# Antibody variants against isopentenyl-diphosphate delta-isomerase

Target, isopentenyl-diphosphate delta-isomerase: MEKVILVDERDNIVGTMEKLEAHKKGLLHRAFSILLFNSKGELLLQKRAASKYHSAGLWTNACCSHPLPEESMEHATRRKLLQEMGIDLQPEYAYKFIYKARLDNDLTEHELDHVFTAVFDGTPVINTDEVEAWKYIDIASLKQDIADNPDHYTFWFKLILDHPELALLPV

Starting antibody Fv, numbered sequentially along its heavy (H:) and light (L:) chains: VH: QVQLVQSGAEVKKPGASVKVSCKASGYTSTNYWINWVRQAPGQGLEWMGEILFKSGAAYYDEKFQGRVTMTRDTSISTAYMELSRLRSDDTAVYYCARERNSKGKNENYWGQGTTVTVSS VL: DIQMTQSPSFLSASVGDRVTITCRASQSVLIFLAWYQQKPEKAPKRLIYKASSLDSGVPSRFSGSGSGTEFTLTISSLQPEDFATYYCQQTIYQLDTFGQGTKLEIK

All structures and binding changes described here were computed, not measured.

## 1. L:p.Gln94Arg

The L:p.Gln94Arg variant was predicted to bind the target far less avidly than the starting design, which remained the current lead. In CDR-L3, L:Gln94 had hydrogen-bonded to target Glu9 and His110, rested against Ile98, and made a backbone hydrogen bond to Lys100. The variant could not be placed reliably. Although arginine might seem a natural partner for a glutamate, its longer, charged side chain may have been a poor fit for a site that accommodated a neutral amide.

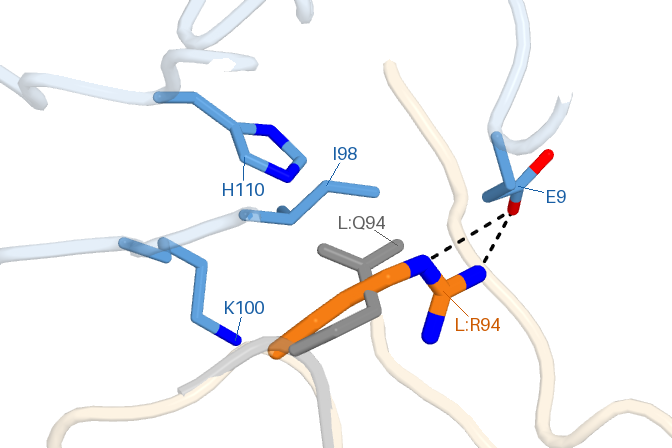
L:p.Gln94Arg, with the old side chain in gray, the new one in orange, and target Glu9, Ile98, Lys100 and His110 in blue. In every panel, a dashed line is a polar contact in that particular model; the discussion ignores those that don't recur across predictions.

## 2. H:p.Tyr59His and L:p.Ser28Asn

Introduced into the current lead, H:p.Tyr59His and L:p.Ser28Asn produced a large loss in predicted binding and were dropped. H:Tyr59, in CDR-H2, had hydrogen-bonded to the backbone of target Leu28 and lain against Leu28 and His110. L:Ser28, in CDR-L1, had touched and hydrogen-bonded to target Asp162. The new geometry was uncertain, and this variant alone could not apportion the loss between the swaps.

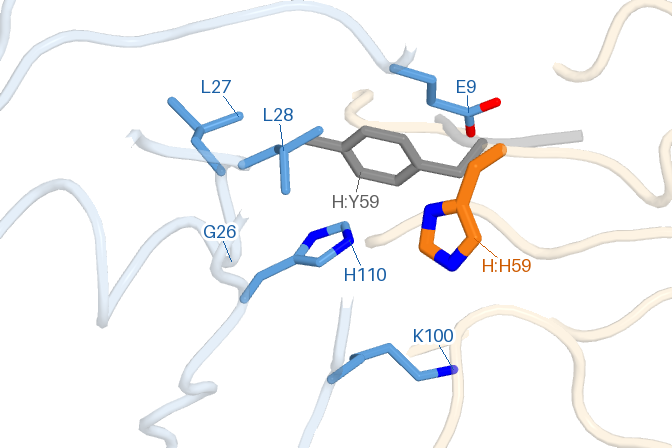
H:p.Tyr59His near target Glu9, Leu28 and His110.

## 3. H:p.Tyr59His

Judged against the current lead, H:p.Tyr59His alone conferred greatly diminished binding in the model and was set aside. This swap was thus sufficient for a large loss without the light-chain change. No dependable structure emerged, but histidine is shorter than tyrosine and lacks its hydroxyl. It probably could not both reach the target Leu28 backbone and preserve the ring's packing.

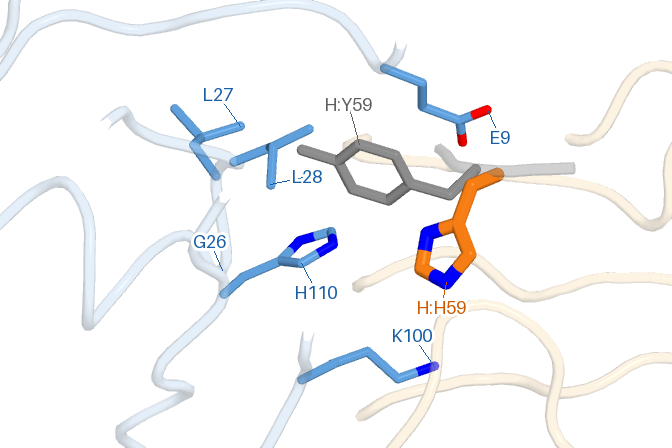
H:p.Tyr59His with target Gly26, Leu27, Leu28, Lys100 and His110.

## 4. H:p.Trp33Ser

The effect of H:p.Trp33Ser on this binder was to lower predicted affinity sharply, so the lead stood. The CDR-H1 tryptophan had covered target Gly26, Arg102 and Thr108 and hydrogen-bonded to Thr108. The variant's contacts could not be established. An indole offers a broad, flat face together with a hydrogen-bond donor, and serine was presumably too small to fill either role here.

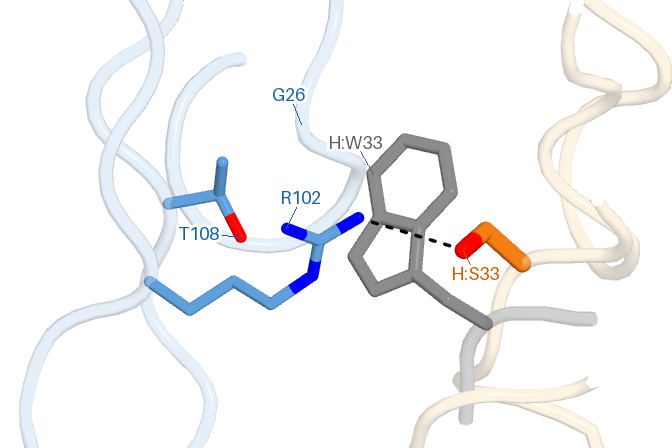
H:p.Trp33Ser beside target Gly26, Arg102 and Thr108.

## 5. L:p.Gln94Leu

The L:p.Gln94Leu variant was expected to bind much less avidly than the current lead and was not kept. Its position on the target was unresolved. Leucine is close to glutamine in size, but its side chain cannot hydrogen-bond to target Glu9 or His110. Together with the arginine result, this suggested that the site favored a polar group of a particular reach, which neither positive charge nor hydrophobic bulk could replace.

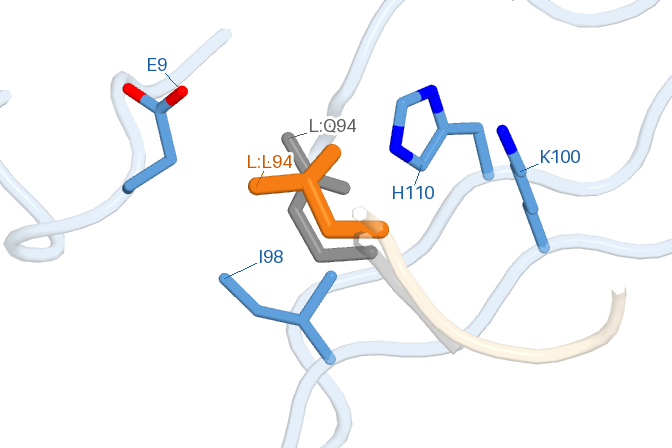
L:p.Gln94Leu among target Glu9, Ile98, Lys100 and His110.

## 6. H:p.Tyr59Gly and L:p.Gln94Ile

Placed together in the current lead, H:p.Tyr59Gly and L:p.Gln94Ile produced a steep loss in computed binding, and neither was retained. Glycine removed the ring that had met target Leu28 and His110, while isoleucine removed the amide that had engaged target Glu9 and His110. The model gave no trustworthy arrangement. Both positions had already proved sensitive, so either swap could have contributed.

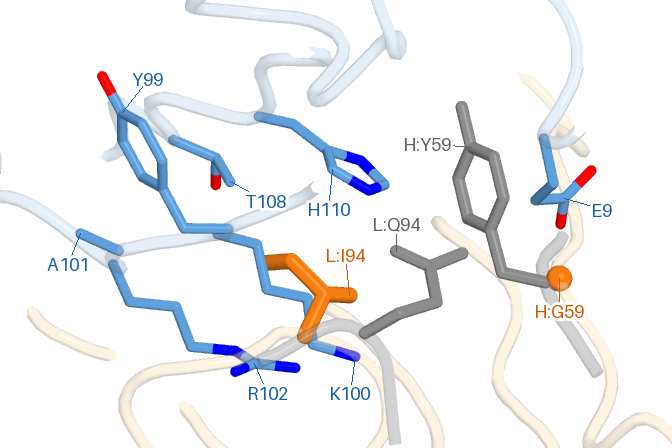
L:p.Gln94Ile and H:p.Tyr59Gly laid onto the earlier design's pose, near target Glu9, Lys100, Arg102 and His110.

## 7. H:p.Asn101Val and H:p.Asn106His

Compared with the current lead, H:p.Asn101Val and H:p.Asn106His conferred improved predicted binding, and both CDR-H3 swaps were carried forward. H:Asn101 had hydrogen-bonded to the backbone of target Arg102, whereas H:Val101 made a backbone-to-backbone hydrogen bond with target Asp106. Neighboring H:Ser102 lost its own hydrogen bond to that aspartate. Neither H:Asn106 nor H:His106 made steady contact with the target.

A branched side chain such as valine restricts the backbone and may have favored a better-fitting loop shape. Neither swap was tested alone, however, so the gain belonged to the pair.

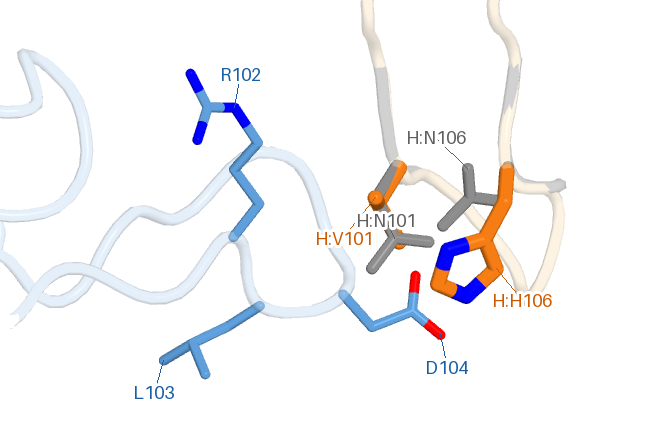
H:p.Asn101Val and H:p.Asn106His with target Arg102, Leu103 and Asp104.

## 8. L:p.Leu95Tyr

What L:p.Leu95Tyr did to this binder was raise its modelled affinity, making the variant the current lead. L:Leu95, in CDR-L3, had no lasting contact with the target, but tyrosine hydrogen-bonded to target Glu9. Framework residue H:Gln65 also gained a hydrogen bond to Glu9. The benefit plausibly came from tyrosine's reach and hydroxyl, which brought a neutral donor to the carboxylate while leaving L:Gln94 in place.

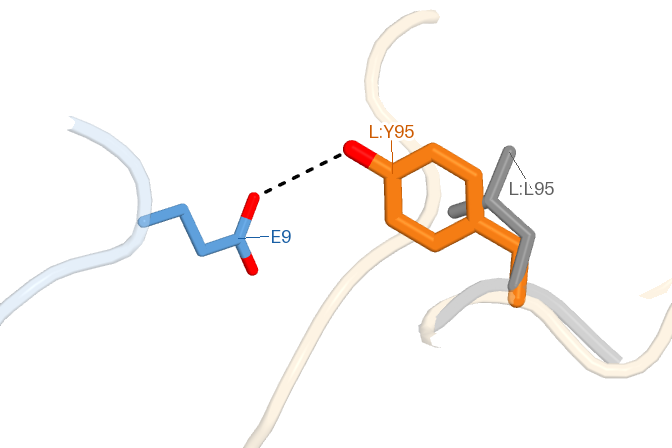
L:p.Leu95Tyr beside target Glu9.

## 9. L:p.Ser28Tyr and L:p.Thr91Trp

The variant carrying L:p.Ser28Tyr and L:p.Thr91Trp was predicted to bind far less avidly than the current lead and was discarded. L:Ser28 had hydrogen-bonded to target Asp162, while L:Thr91, in CDR-L3, had only grazed target Lys100 and Arg102. Both swaps replaced small side chains with large aromatic ones. Crowding was a reasonable explanation, though without a reliable structure or separate swaps it could not be traced to either site.

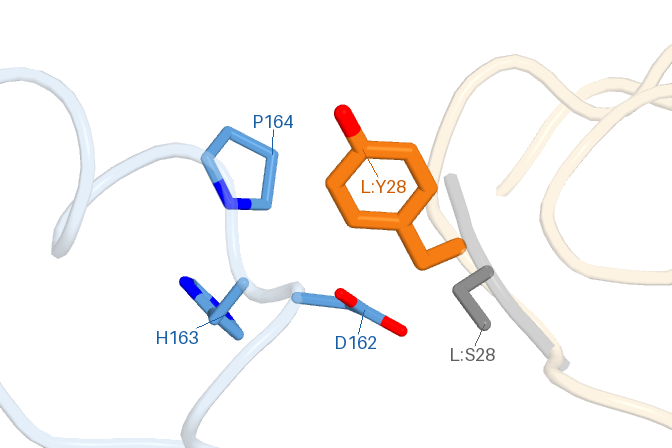
L:p.Ser28Tyr near target Asp162, His163 and Pro164.

## 10. H:p.Glu99Val and L:p.Asp96Glu

Introduced into the current lead, H:p.Glu99Val and L:p.Asp96Glu produced a large loss in expected binding and went no further. H:Glu99, in CDR-H3, had formed a salt bridge with target Arg102, and L:Asp96, in CDR-L3, had paired with target Lys100 and Arg102. The new contacts were uncertain. Valine removed a negative charge, and glutamate carried the other on a longer side chain, so either might have upset the pairing with this basic patch.

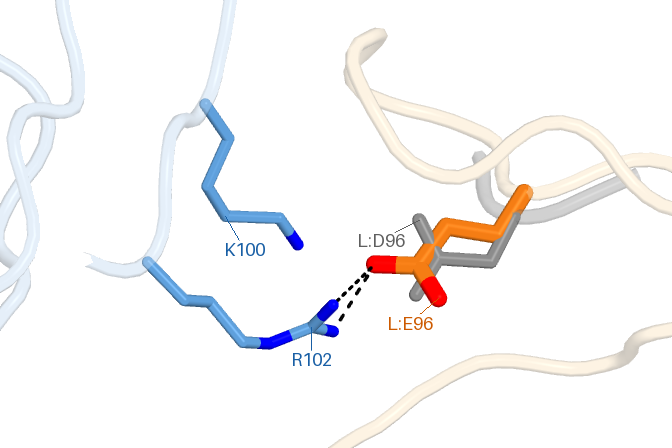
L:p.Asp96Glu with target Lys100 and Arg102.

## 11. H:p.Ser55Arg

Judged against the current lead, H:p.Ser55Arg conferred much weaker predicted binding, and serine was kept. In CDR-H2, H:Ser55 had nestled against target Lys25 and hydrogen-bonded to its backbone. The model did not settle on a placement for the variant. Arginine may have been too bulky for so close an approach, and its charge may have been repelled by the lysine.

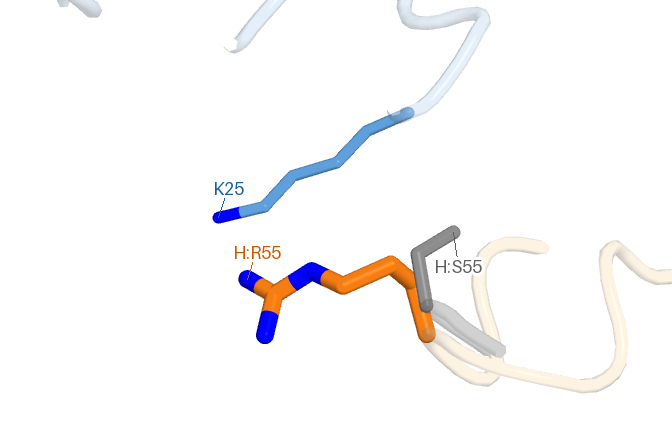
H:p.Ser55Arg beside target Lys25.

## 12. L:p.Ile31Asp

The effect of L:p.Ile31Asp was to raise computed affinity, and the swap joined the current lead. Neither isoleucine nor aspartate at this CDR-L1 position touched the target consistently, so the contacts did not explain the gain. Longer-range electrostatics or an influence on loop shape remained conjectures.

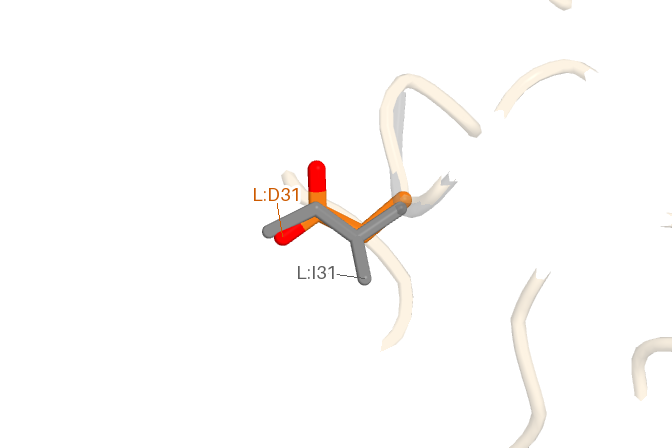
L:p.Ile31Asp, with no target residue close enough to be drawn.

## 13. H:p.Gly104Thr

The H:p.Gly104Thr variant was predicted to bind about as well as the current lead and was not adopted. H:Gly104, in CDR-H3, had made a backbone hydrogen bond to target Asp104, but threonine held no steady contact. Also lost were the H:Lys103 backbone hydrogen bond to target Asp104, the H:Asn31 hydrogen bond to target Asp106, and the H:Glu99 salt bridge with target Arg102.

Meanwhile, L:Thr91 gained a backbone hydrogen bond to target Arg102. This may have offered some compensation, but the contacts did not fully account for the even outcome.

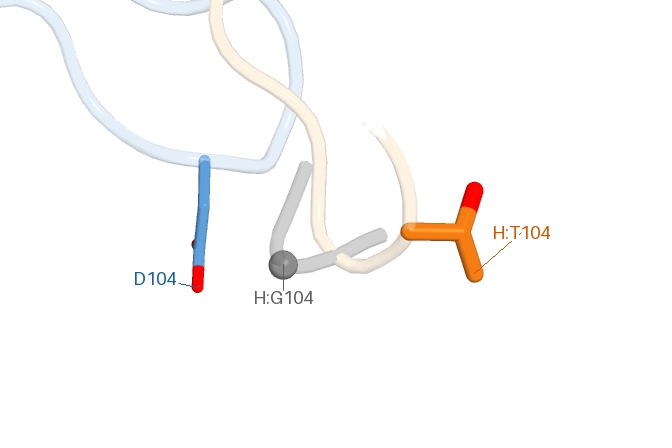
H:p.Gly104Thr near target Asp104.

## 14. H:p.Leu52Asp and H:p.Arg100Asn

Added to the current lead, H:p.Leu52Asp and H:p.Arg100Asn produced a large loss in modelled binding and were rejected. H:Leu52, in CDR-H2, had lain against target Lys25, whereas aspartate only brushed Lys25 and Leu27. H:Arg100, in CDR-H3, had formed a salt bridge with target Asp106, whereas asparagine found no steady partner. H:Asn31 also lost its packing and hydrogen bond with target Asp106, and H:Trp33 its hydrogen bond to target Thr108.

New contacts appeared: H:Ser55 met target Leu27, H:Tyr59 met target Glu9, and the H:Tyr60 backbone hydrogen-bonded to that glutamate. These apparently could not offset the lost packing and charge pairing, though each swap's share was unknown.

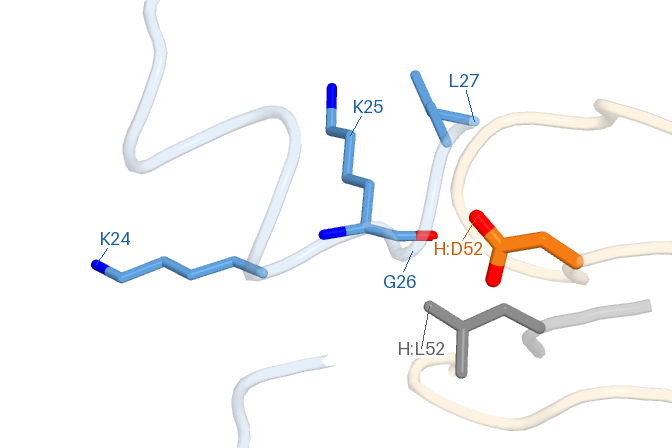
H:p.Leu52Asp with target Lys24, Lys25, Gly26 and Leu27.

## The resulting design and the target's preferences

The best design overall was variant 12, which combined H:p.Asn101Val, H:p.Asn106His, L:p.Leu95Tyr and L:p.Ile31Asp. It had a confidently modelled interface and was predicted to bind far better than the start.

Its sequence: VH: QVQLVQSGAEVKKPGASVKVSCKASGYTSTNYWINWVRQAPGQGLEWMGEILFKSGAAYYDEKFQGRVTMTRDTSISTAYMELSRLRSDDTAVYYCARERVSKGKHENYWGQGTTVTVSS VL: DIQMTQSPSFLSASVGDRVTITCRASQSVLDFLAWYQQKPEKAPKRLIYKASSLDSGVPSRFSGSGSGTEFTLTISSLQPEDFATYYCQQTIYQYDTFGQGTKLEIK

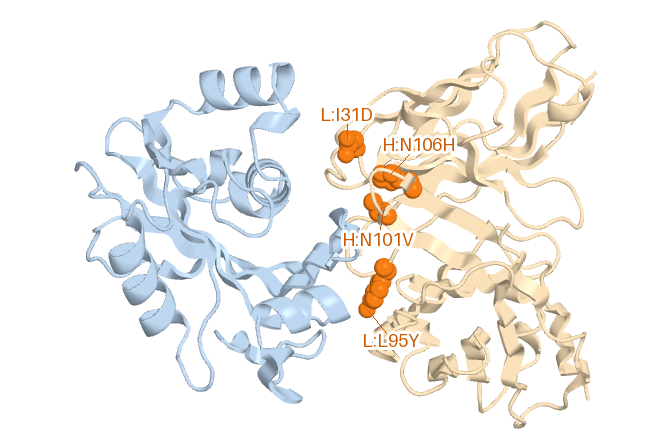
The whole final complex, with the target in pale blue, the binder in pale orange, and side chains that differ from the start as orange spheres.

The predictions favored large aromatic side chains able to hydrogen-bond at H:Trp33 and H:Tyr59, a neutral amide at L:Gln94, and a small polar residue at H:Ser55. Single swaps at each of these positions were very costly. Target Glu9 appeared best served by neutral donors, with L:Tyr95 joining L:Gln94.

The favored interface also matched charges. H:Glu50, H:Glu99 and L:Asp96 faced the basic patch of target Lys100 and Arg102, while H:Arg100 paired with target Asp106 and H:Glu62 with target Arg10. Hydrophobic side chains supplied packing: H:Leu52 against target Lys25, H:Val101 in the final model against target Leu103 and Asp104, and L:Leu30, L:Phe32, L:Ile92 and L:Tyr93 around target Phe155 and Leu159. These assignments were less certain, resting on paired swaps or on modelled contacts alone.

Overall, the predictions favored preserving this core and varying nearby positions with little or no target contact, as with L:Tyr95 and L:Asp31. They disfavored shrinking the aromatic anchors, replacing L:Gln94 with a basic or aliphatic residue, and putting arginine beside target Lys25. The paired swaps further cautioned against disturbing salt bridges or placing bulky rings where small residues met the target.